User: The target is ribosome-binding factor A from a Marinimicrobia bacterium, possibly just one domain of it, with this sequence: MTISINSIKPYKRSTRLSNQIQKILCSIFIKDMLIDNAIISITKVNLSSDIKLANVHISIFTSNNTDPSEILDRIIKEKKEIKYKMGLLLNAKYVPELKFHLDTSMKSYDEINNLLKK
The binder is a nanobody, numbered straight along its chain, and it starts as: DVQLVESGGGLVQPGGSLRLSCAASGRTSGIILMGWFRQAPGKEREFVVAIFRKGGTVDAVSLEGRFTISRDNAKNTVYLQINSLRPEDTAVYYCASIVVEYDESTGEAPLDSYWGQGTLVTVSS

Folding the sequences together gives this model.
């Protein structure tokens, strides 16, 4: 299971691709996140109907003194590198563009409970 | 694997202080967060405080700053300092960690969690 909840349900083509993108992005974020005071979770990936845009919804768990929007801004600044790394792992001719959205954050203790329930 | 061992629990009087320890061993290089939870008799386990690898902390607002987490990176150990103890602080205190488990065969880096067995803190007159 990825950081986000793993589900077993009937797959459509777009659902399979969305799940694949989610797994790849989780791996990219975790490898790079070890240098900061944050855990970045992908809560969902919604592909546009033409599969040219991936709307990536993220939740950011961080220390009390850090604004999650600051971490989102860093992710947005790295968007081209993230897309490039994803493209290498996706093994597809077309790599969707990425748009990142901050999920409405839960309170910190609710988020840490969810992370530890595995 | 990561193993967590708590120590330092015991019987204390109200208004006293206590310091709990949690020593991590095993694959500790993947630990990104360590922290403390507690479970009082008849209640659900609740979050107390946590500390990131780089030292940032998160604490439960309801605990009014009486609980302080710190770490000794050389020993892979976190400490929970509990001050101004009250009878309602009586609980089993659990250490927990979040660990990145990189799998080179799949290229995935899932997060796993590990828990200690807990240490009992009793606050009574």
């Amino acid at each position: 299971m990825t950081i986000s909840i793993n589900s077993i349900k009937p797959y459509k083509r777009s659902t399979r691709l969305s799940n694949q993108i989610q797994k790849i992005l989780c791996s990219i974020f975790i490898k790079d996140m070890l240098i900061d005071n944050a855990i970045i979770s992908i809560t969902k990936v919604n592909l546009s109907s033409d599969i040219k845009l991936a709307n990536v919804h993220i939740s950011i768990f961080t220390s009390n003194n850090t604004d999650p929007s600051e971490i989102l801004d860093r992710i947005i600044k790295e968007k081209k590198e993230i897309k490039y790394k994803m493209g290498l792992l996706l093994n597809a001719k077309y790599v969707p563009e990425l748009k990142f959205h901050l999920d409405t954050s839960m309170k910190s203790y609710d988020e840490i409970n969810n992370l530890l329930k595995k | 694997d990561v193993q967590l061992v708590e120590s330092g629990g015991g019987l204390v009087q109200p208004g006293g202080s206590l310091r709990l320890s949690c020593a991590a061993s095993g694959r500790t290089s993947g630990i990104i967060l360590m922290g403390w939870f507690r479970q009082a008799p008849g209640k659900e386990r609740e979050f107390v405080v946590a500390i990131f690898r780089k030292g940032g902390t998160v604490d439960a607002v309801s605990l009014e700053g009486r609980f302080t987490i710190s770490r000794d990176n050389a020993k892979n150990t976190v400490y929970l300092q509990i001050n101004s103890l009250r009878p309602e602080d009586t609980a089993v205190y659990y250490c927990a960690s979040i660990v990145v488990e990189y799998d080179e065969s799949t290229g995935e880096a899932p997060l796993d969690s590990y828990w200690g067995q807990g240490t009992l803190v009793t606050v009574s007159s």
Every structure and every binding outcome discussed here is computed by a model, not measured in a laboratory. The first step is p.Phe52Ser/p.Glu108Thr, one swap in CDR2 and one in CDR3. How does the pair do?

Advisor: It is far inferior by the score, a large predicted loss, so the starting design stays the current lead. Phe52 had packed against the target's Asn37, Ala38, Ile39, Phe61, Thr62 and Ser63, while Glu108 only grazed Lys23 and Ser27. With both swaps the model can't place the complex with confidence, so there are no new contacts to trust. Small, polar Ser probably can't replace a large aromatic ring there, though the pair doesn't separate the two effects.

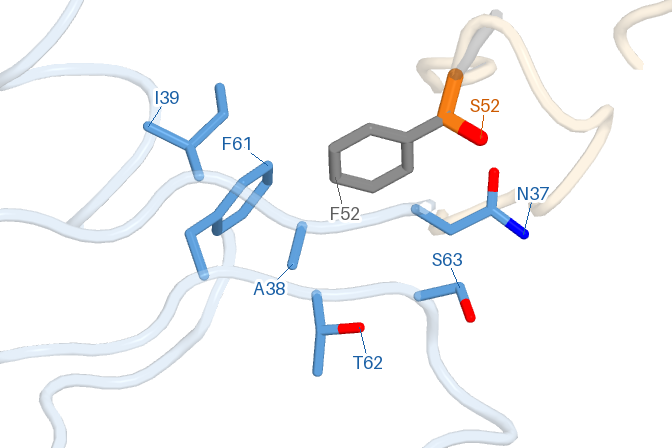
Close-up of p.Phe52Ser laid onto the earlier design's pose, with the old side chain gray, the new one orange, and the target's Asn37, Ala38, Ile39, Phe61, Thr62 and Ser63 blue. These views use one predicted model apiece and draw its polar contacts as dashes; the text counts only contacts that most of the models share.

User: Next, still from the starting design, comes p.Tyr102Glu/p.Glu108Leu, both in CDR3. One swap brings in a negative charge and the other removes one. What happens?

Advisor: The pair comes out ahead in the prediction and becomes the current lead. Tyr102 had packed on the target's Lys31 and hydrogen-bonded to it; Glu102 keeps the packing and forms a salt bridge with the same lysine. Leu108 now packs on Ile24 and Ser27, where Glu108 made only marginal contact. Opposite charges at 102 and a nonpolar side chain beside Ile24 both look suitable, but the two swaps arrive together, so neither can claim the gain.

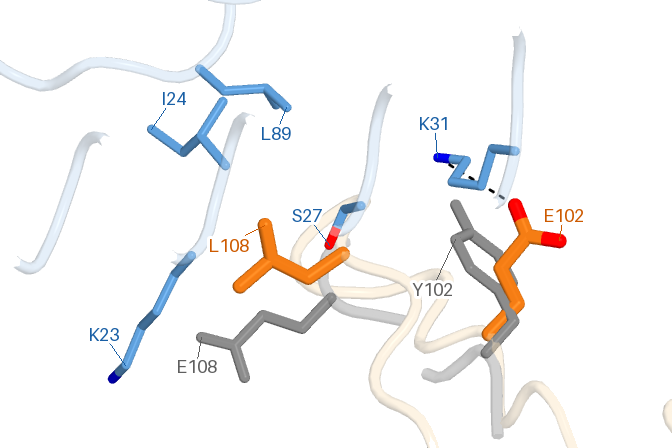
Close-up of p.Tyr102Glu/p.Glu108Leu with the target's Lys23, Ile24, Ser27, Lys31 and Leu89.

User: p.Leu111Asn changes a single CDR3 residue from nonpolar to polar. Does the current lead tolerate it?

Advisor: No, it is inferior by the score, and the current lead stays. Leu111 packed on the target's helical Ile30. Asn111 loses that and merely brushes Leu115, and Glu102's contacts with Lys31 disappear as well. A likely reason is that a polar amide is a poor partner for the nonpolar Ile30.

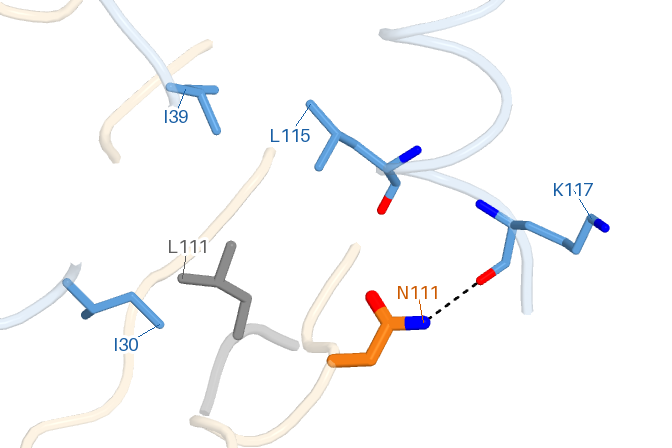
Close-up of p.Leu111Asn with the target's Ile30, Ile39, Leu115 and Lys117.

User: Now p.Leu33Glu/p.Phe52Leu. The first swap puts a charge in CDR1, and the second keeps position 52 in CDR2 nonpolar but gives up the ring. Where does that land?

Advisor: Far behind in the prediction, so it is not carried forward. In the current lead, Leu33 packs on the target's Ile39, Phe61 and Ile112, and Phe52 fills the same six-residue site as before. The variant has no reliably modelled pose, so its contacts can't be read. A negative charge among those nonpolar partners is a plausible problem, and so is the missing ring; this pair can't say which matters more.

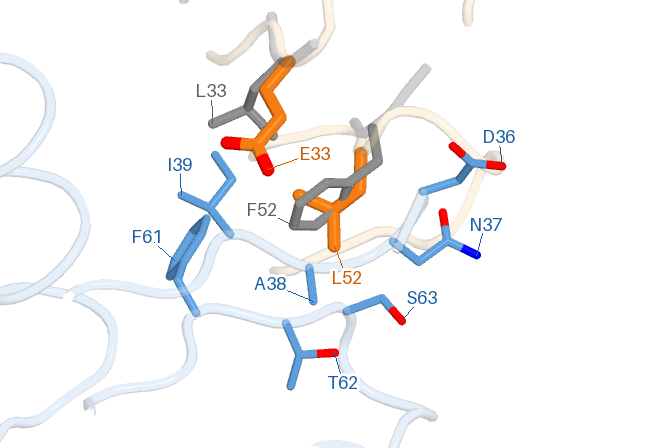
Close-up of p.Leu33Glu/p.Phe52Leu laid onto the earlier design's pose, with the target's Asp36, Asn37, Ala38, Ile39, Phe61, Thr62 and Ser63.

User: p.Val100Ala/p.Asp112Lys stays within CDR3. It trims one side chain and reverses the charge of another. Better or worse?

Advisor: Neither: the prediction is about level, and the current lead is kept. Val100 packed on the target's Ile30, and the smaller Ala100 only skims it. Position 112 has no lasting target contact with either Asp or Lys. The packing from Val100 therefore seems to contribute little, unless the two swaps offset each other.

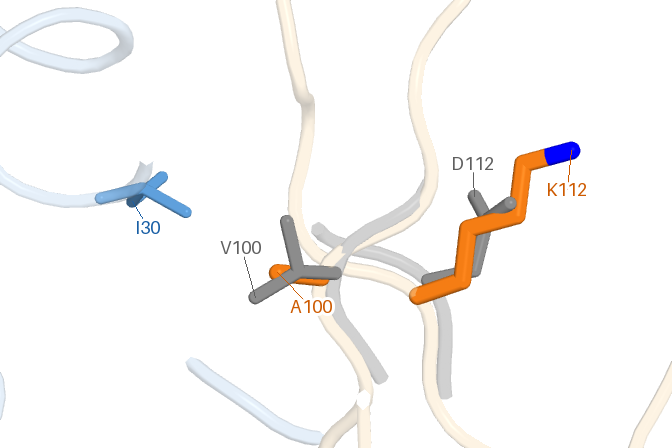
Close-up of p.Val100Ala/p.Asp112Lys with the target's Ile30.

User: p.Ser113Gly removes a whole side chain near the end of CDR3. What does the model make of that?

Advisor: It is superior by the score, and this design becomes the current lead. That is surprising from the contacts alone. Ser113 packed on the target's Leu116 and its side chain hydrogen-bonded to that residue's backbone, whereas Gly113 sits only loosely near Leu115 and Leu116. Elsewhere, Leu111 adds packing on Leu115, and Phe47 trades Ile112 for Phe61. These small shifts don't clearly account for the predicted gain.

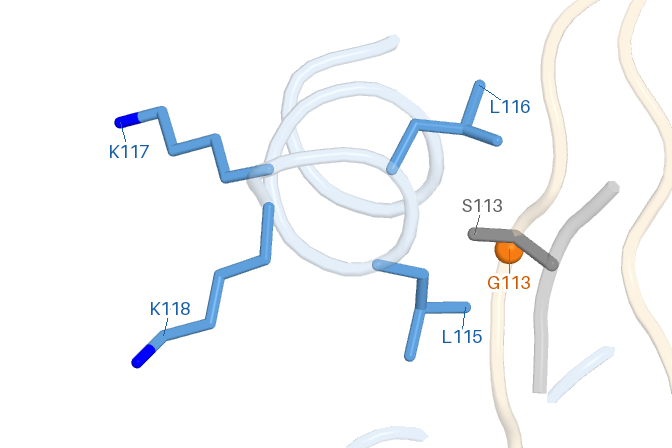
Close-up of p.Ser113Gly with the target's Leu115, Leu116, Lys117 and Lys118.

User: The following step is p.Gly55Ser/p.Val58Ser, two serines in CDR2. Does the current lead gain from them?

Advisor: No, there is a predicted loss, and the pair is dropped. Gly55 had slight contact with the target's Asn37, and Ser55 has slight contact with Asp36. Val58 packed on Phe61, Ser63 and Asn64, but Ser58 holds no steady contact. Backbone hydrogen bonds from Gly56 to Asn37, and from Thr57 and Asp59 to Asn64, also vanish. The broader loosening of CDR2 may explain the result, but the pair doesn't show which serine is responsible.

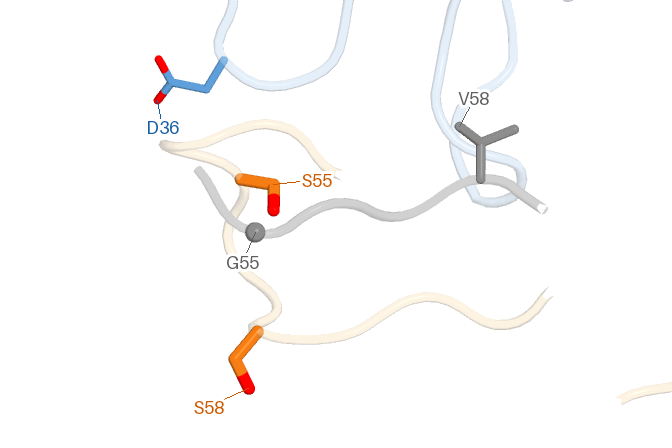
Close-up of p.Gly55Ser/p.Val58Ser, the old binder laid onto the new pose, with the target's Asp36.

User: What about p.Tyr114Leu, which replaces an aromatic residue at the end of CDR3?

Advisor: It comes out behind in the prediction, so Tyr114 remains. The contacts offer little explanation: both Tyr114 and Leu114 lie at the margin of the target's Leu116. Phe47 loses its packing on Phe61, while Leu108 gains packing on Ser27. Whatever Tyr114 provides, direct contact with the target doesn't reveal it.

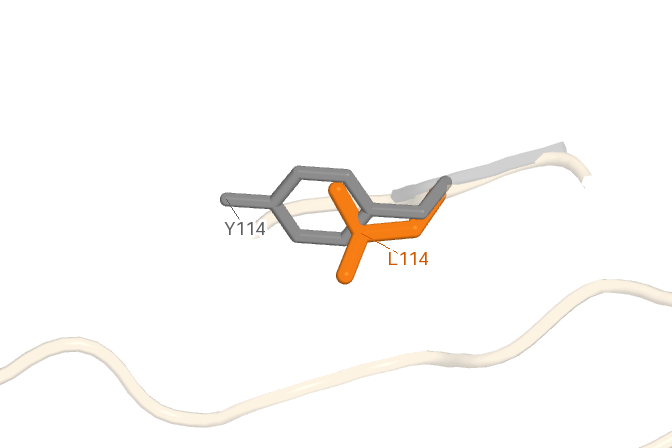
Close-up of p.Tyr114Leu, where no target residue is near enough to be drawn.

User: p.Phe52Tyr keeps the aromatic ring in CDR2 and adds a hydroxyl. Is that a mild change?

Advisor: Not to the model: it is far inferior by the score, and Phe52 stays in the current lead. Phe52 packs on the target's Asn37, Ala38, Ile39, Phe61, Thr62 and Ser63, and with Tyr52 the model again loses confidence in how the partners fit together. This swap is alone, so the large predicted loss belongs to it. The added polar group may be unwelcome in a site that suits a plain ring.

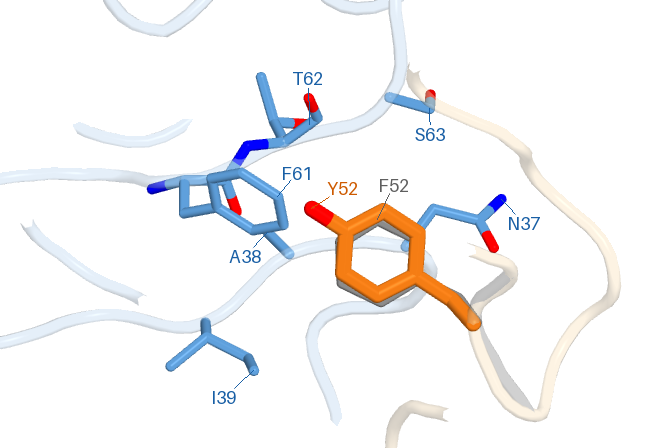
Close-up of p.Phe52Tyr laid onto the earlier design's pose, with the target's Asn37, Ala38, Ile39, Phe61, Thr62 and Ser63.

User: Then p.Leu33His/p.Lys54Tyr, with one swap in CDR1 and one in CDR2. How does it compare?

Advisor: It is another large predicted loss, and the current lead doesn't change. Leu33 packs on the target's Ile39, Phe61 and Ile112, and Lys54 packs on Asp36 in a loop. No dependable pose is modelled for the variant. Polar His among nonpolar neighbors is a reasonable suspect, but Tyr54 could share the blame.

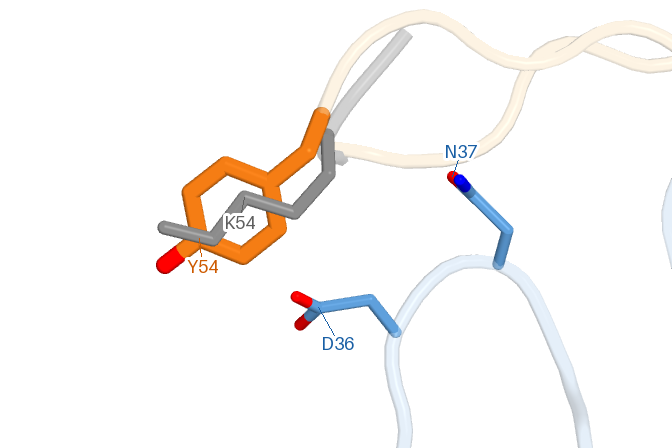
Close-up of p.Lys54Tyr laid onto the earlier design's pose, with the target's Asp36 and Asn37.

User: p.Pro110Ser/p.Leu111Tyr returns to CDR3, this time putting a large aromatic at 111. What is the result?

Advisor: The pair is superior by the score and becomes the current lead. Leu111 packed on the target's Ile30 and Leu115; Tyr111 keeps both and adds Ile39. Position 110 shifts from light contact with Ser27 to light contact with Cys26 and Ile30. Leu108 and Ala109 also pick up packing, on Ser27 and Ile30 respectively. The larger aromatic surface of Tyr111 probably helps, though Ser110 came with it and can't be ruled out as a contributor.

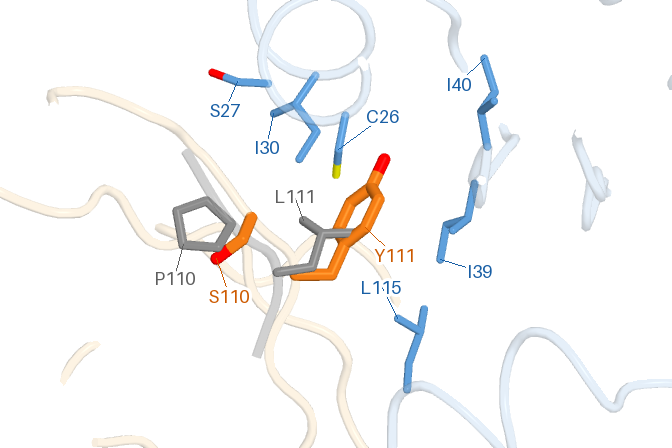
Close-up of p.Pro110Ser/p.Leu111Tyr with the target's Cys26, Ser27, Ile30, Ile39, Ile40 and Leu115.

User: Next is p.Asp59Glu/p.Leu108Lys. The CDR2 swap keeps its charge, and the CDR3 swap adds one. Does it hold up?

Advisor: It comes out behind in the prediction and isn't carried forward. Asp59 hydrogen-bonds to the target's Asn64 through both backbone and side chain, and Glu59 retains only the backbone bond. Leu108 packs on Ile24 and Ser27, but Lys108 keeps only Ser27. A charged side chain seems less suited than Leu to nonpolar Ile24, yet the lost Asp59 contact may matter too.

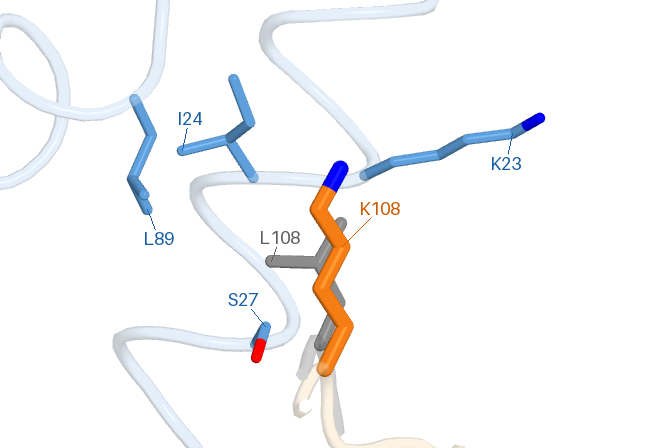
Close-up of p.Leu108Lys with the target's Lys23, Ile24, Ser27 and Leu89.

User: p.Lys54Gly/p.Val58Ser makes two CDR2 side chains smaller. What does that cost?

Advisor: Almost nothing: the prediction is essentially unchanged, and the current lead is retained. Lys54 packed on the target's Asp36, whereas Gly54 makes a backbone-to-backbone hydrogen bond with it, and the binder's Arg53 gains a salt bridge to the same residue. Ser58 still packs on Phe61 but loses Ser63. Contacts from Ala60 and Val61 to Tyr109 are lost. The new contacts may roughly balance the old.

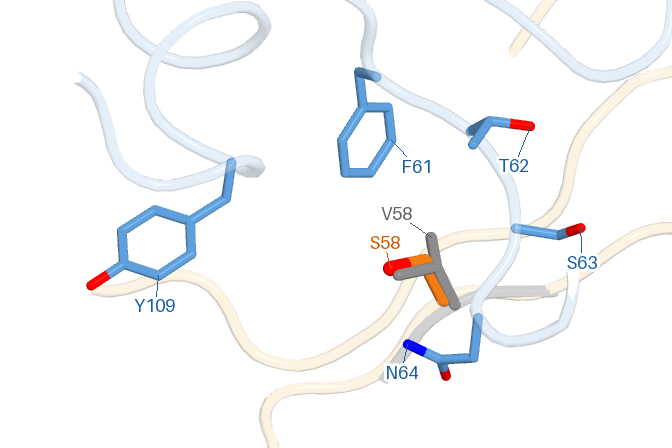
Close-up of p.Val58Ser, from the step that also carries p.Lys54Gly, with the target's Phe61, Thr62, Ser63, Asn64 and Tyr109.

User: And p.Ile32Arg/p.Lys54Gly, which puts a positive charge in CDR1 and takes one out of CDR2?

Advisor: This one is also about even by the score, so the current lead stands. Ile32 packed on the target's Ile39; Arg32 instead hydrogen-bonds through its side chain to the backbone of Ile30. Gly54 again bonds to Asp36 through its backbone, joined by Arg53's salt bridge. Leu33 and Ile98 both lose packing on Ile39, so the new polar contacts may be making up for lost nonpolar ones.

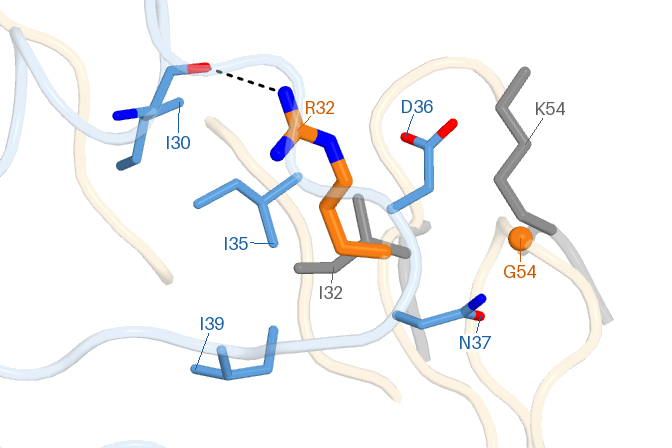
Close-up of p.Ile32Arg/p.Lys54Gly with the target's Ile30, Ile35, Asp36, Asn37 and Ile39.

User: What does p.Val58Ser do in CDR2 by itself?

Advisor: It makes no real difference in the prediction, and Val58 is kept. Val58 packs on the target's Phe61 and Ser63, and Ser58 keeps Phe61 only. Ala60 and Val61 lose their contacts with Tyr109. The model evidently puts little weight on these contacts in this design.

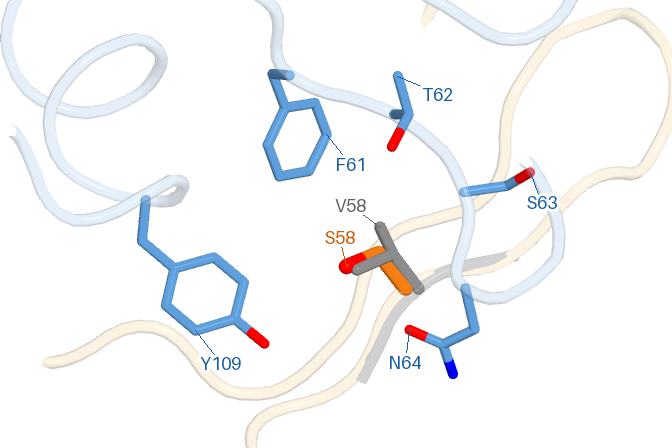
Close-up of p.Val58Ser as a single swap, with the target's Phe61, Thr62, Ser63, Asn64 and Tyr109.

User: Suppose p.Ile32Arg/p.Val58Ser joins the CDR1 charge to that CDR2 serine. Does the combination move the score?

Advisor: Not noticeably; it is on par with the current lead, which remains in place. Arg32 has only fleeting contact with the target's Ile39, where Ile32 packed, and it doesn't show the bond to Ile30 seen in the earlier pair. Ser58 keeps Phe61 but not Ser63. Phe37 gains packing on Asn113 and Asp112 a salt bridge to Lys118, which may offset the losses.

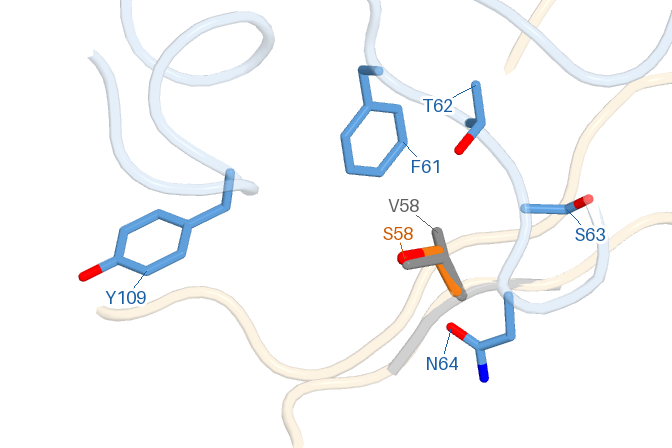
Close-up of p.Val58Ser, from the step that also carries p.Ile32Arg, with the target's Phe61, Thr62, Ser63, Asn64 and Tyr109.

User: How does p.Lys54Gly in CDR2 fare when it is the only swap?

Advisor: It is neutral by the score, and Lys54 stays in the current lead. Packing on the target's Asp36 gives way to a backbone-to-backbone hydrogen bond with that residue. Arg53 adds a salt bridge to Asp36, Gly55 a backbone hydrogen bond to Asn37, and Leu33 loses packing on Phe61. The exchange looks close to even.

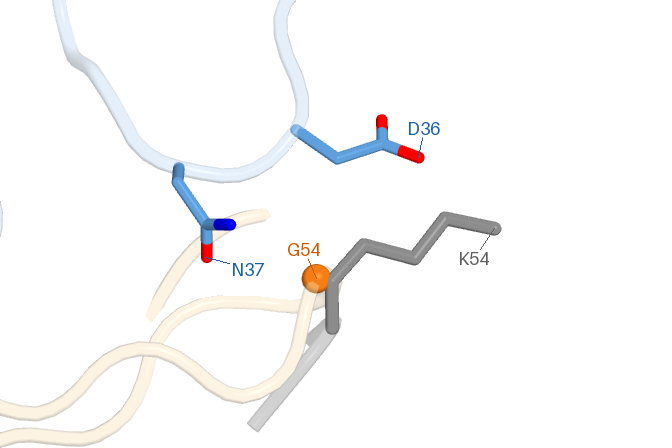
Close-up of p.Lys54Gly as a single swap, with the target's Asp36 and Asn37.

User: Which design is the overall best, and what does this target want from a binder?

Advisor: The best is the design that took in p.Tyr102Glu/p.Glu108Leu, then p.Ser113Gly, then p.Pro110Ser/p.Leu111Tyr. It is far superior to the start by the score, with a confidently modelled interface. Its sequence is: DVQLVESGGGLVQPGGSLRLSCAASGRTSGIILMGWFRQAPGKEREFVVAIFRKGGTVDAVSLEGRFTISRDNAKNTVYLQINSLRPEDTAVYYCASIVVEEDESTGLASYDGYWGQGTLVTVSS

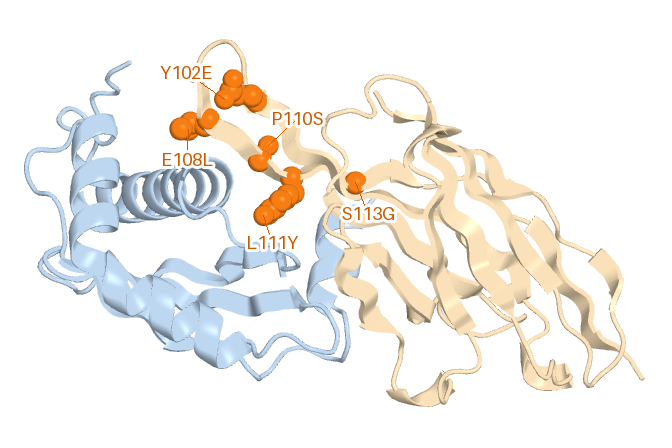
The whole final complex, target pale blue and binder pale orange, with the side chains that differ from the start shown as orange spheres.

The predictions favor a mostly nonpolar core with charge placed at its edges. Position 52 is the clearest case: it wants Phe, against the target's Ala38, Ile39 and Phe61. Ser, Leu and Tyr all come with large predicted losses, and Tyr does so alone. Position 33 appears to want a nonpolar residue such as Leu; Glu and His both fare badly, but each was tested alongside another swap.

In CDR3, position 111 favors a side chain that can pack on Ile30 and Leu115. Asn alone is a predicted loss, while Tyr belongs to a winning pair. Position 108 seems to prefer Leu beside Ile24 over Glu, Thr or Lys, though every test there was paired. Glu at 102 suits the target's Lys31, with the same caution. Gly at 113 and Tyr at 114 are both favored in single swaps, for reasons the contacts don't show.

CDR2's edge is more forgiving. Lys54 can become Gly and Val58 can become Ser at little predicted cost, and Arg at 32 is tolerated in pairs. Serines at 55 and 58 together did worse in an earlier lead, so that freedom has limits. Above all, avoid altering Phe52, and be wary of polar or charged groups at 33 and of small polar ones at 111.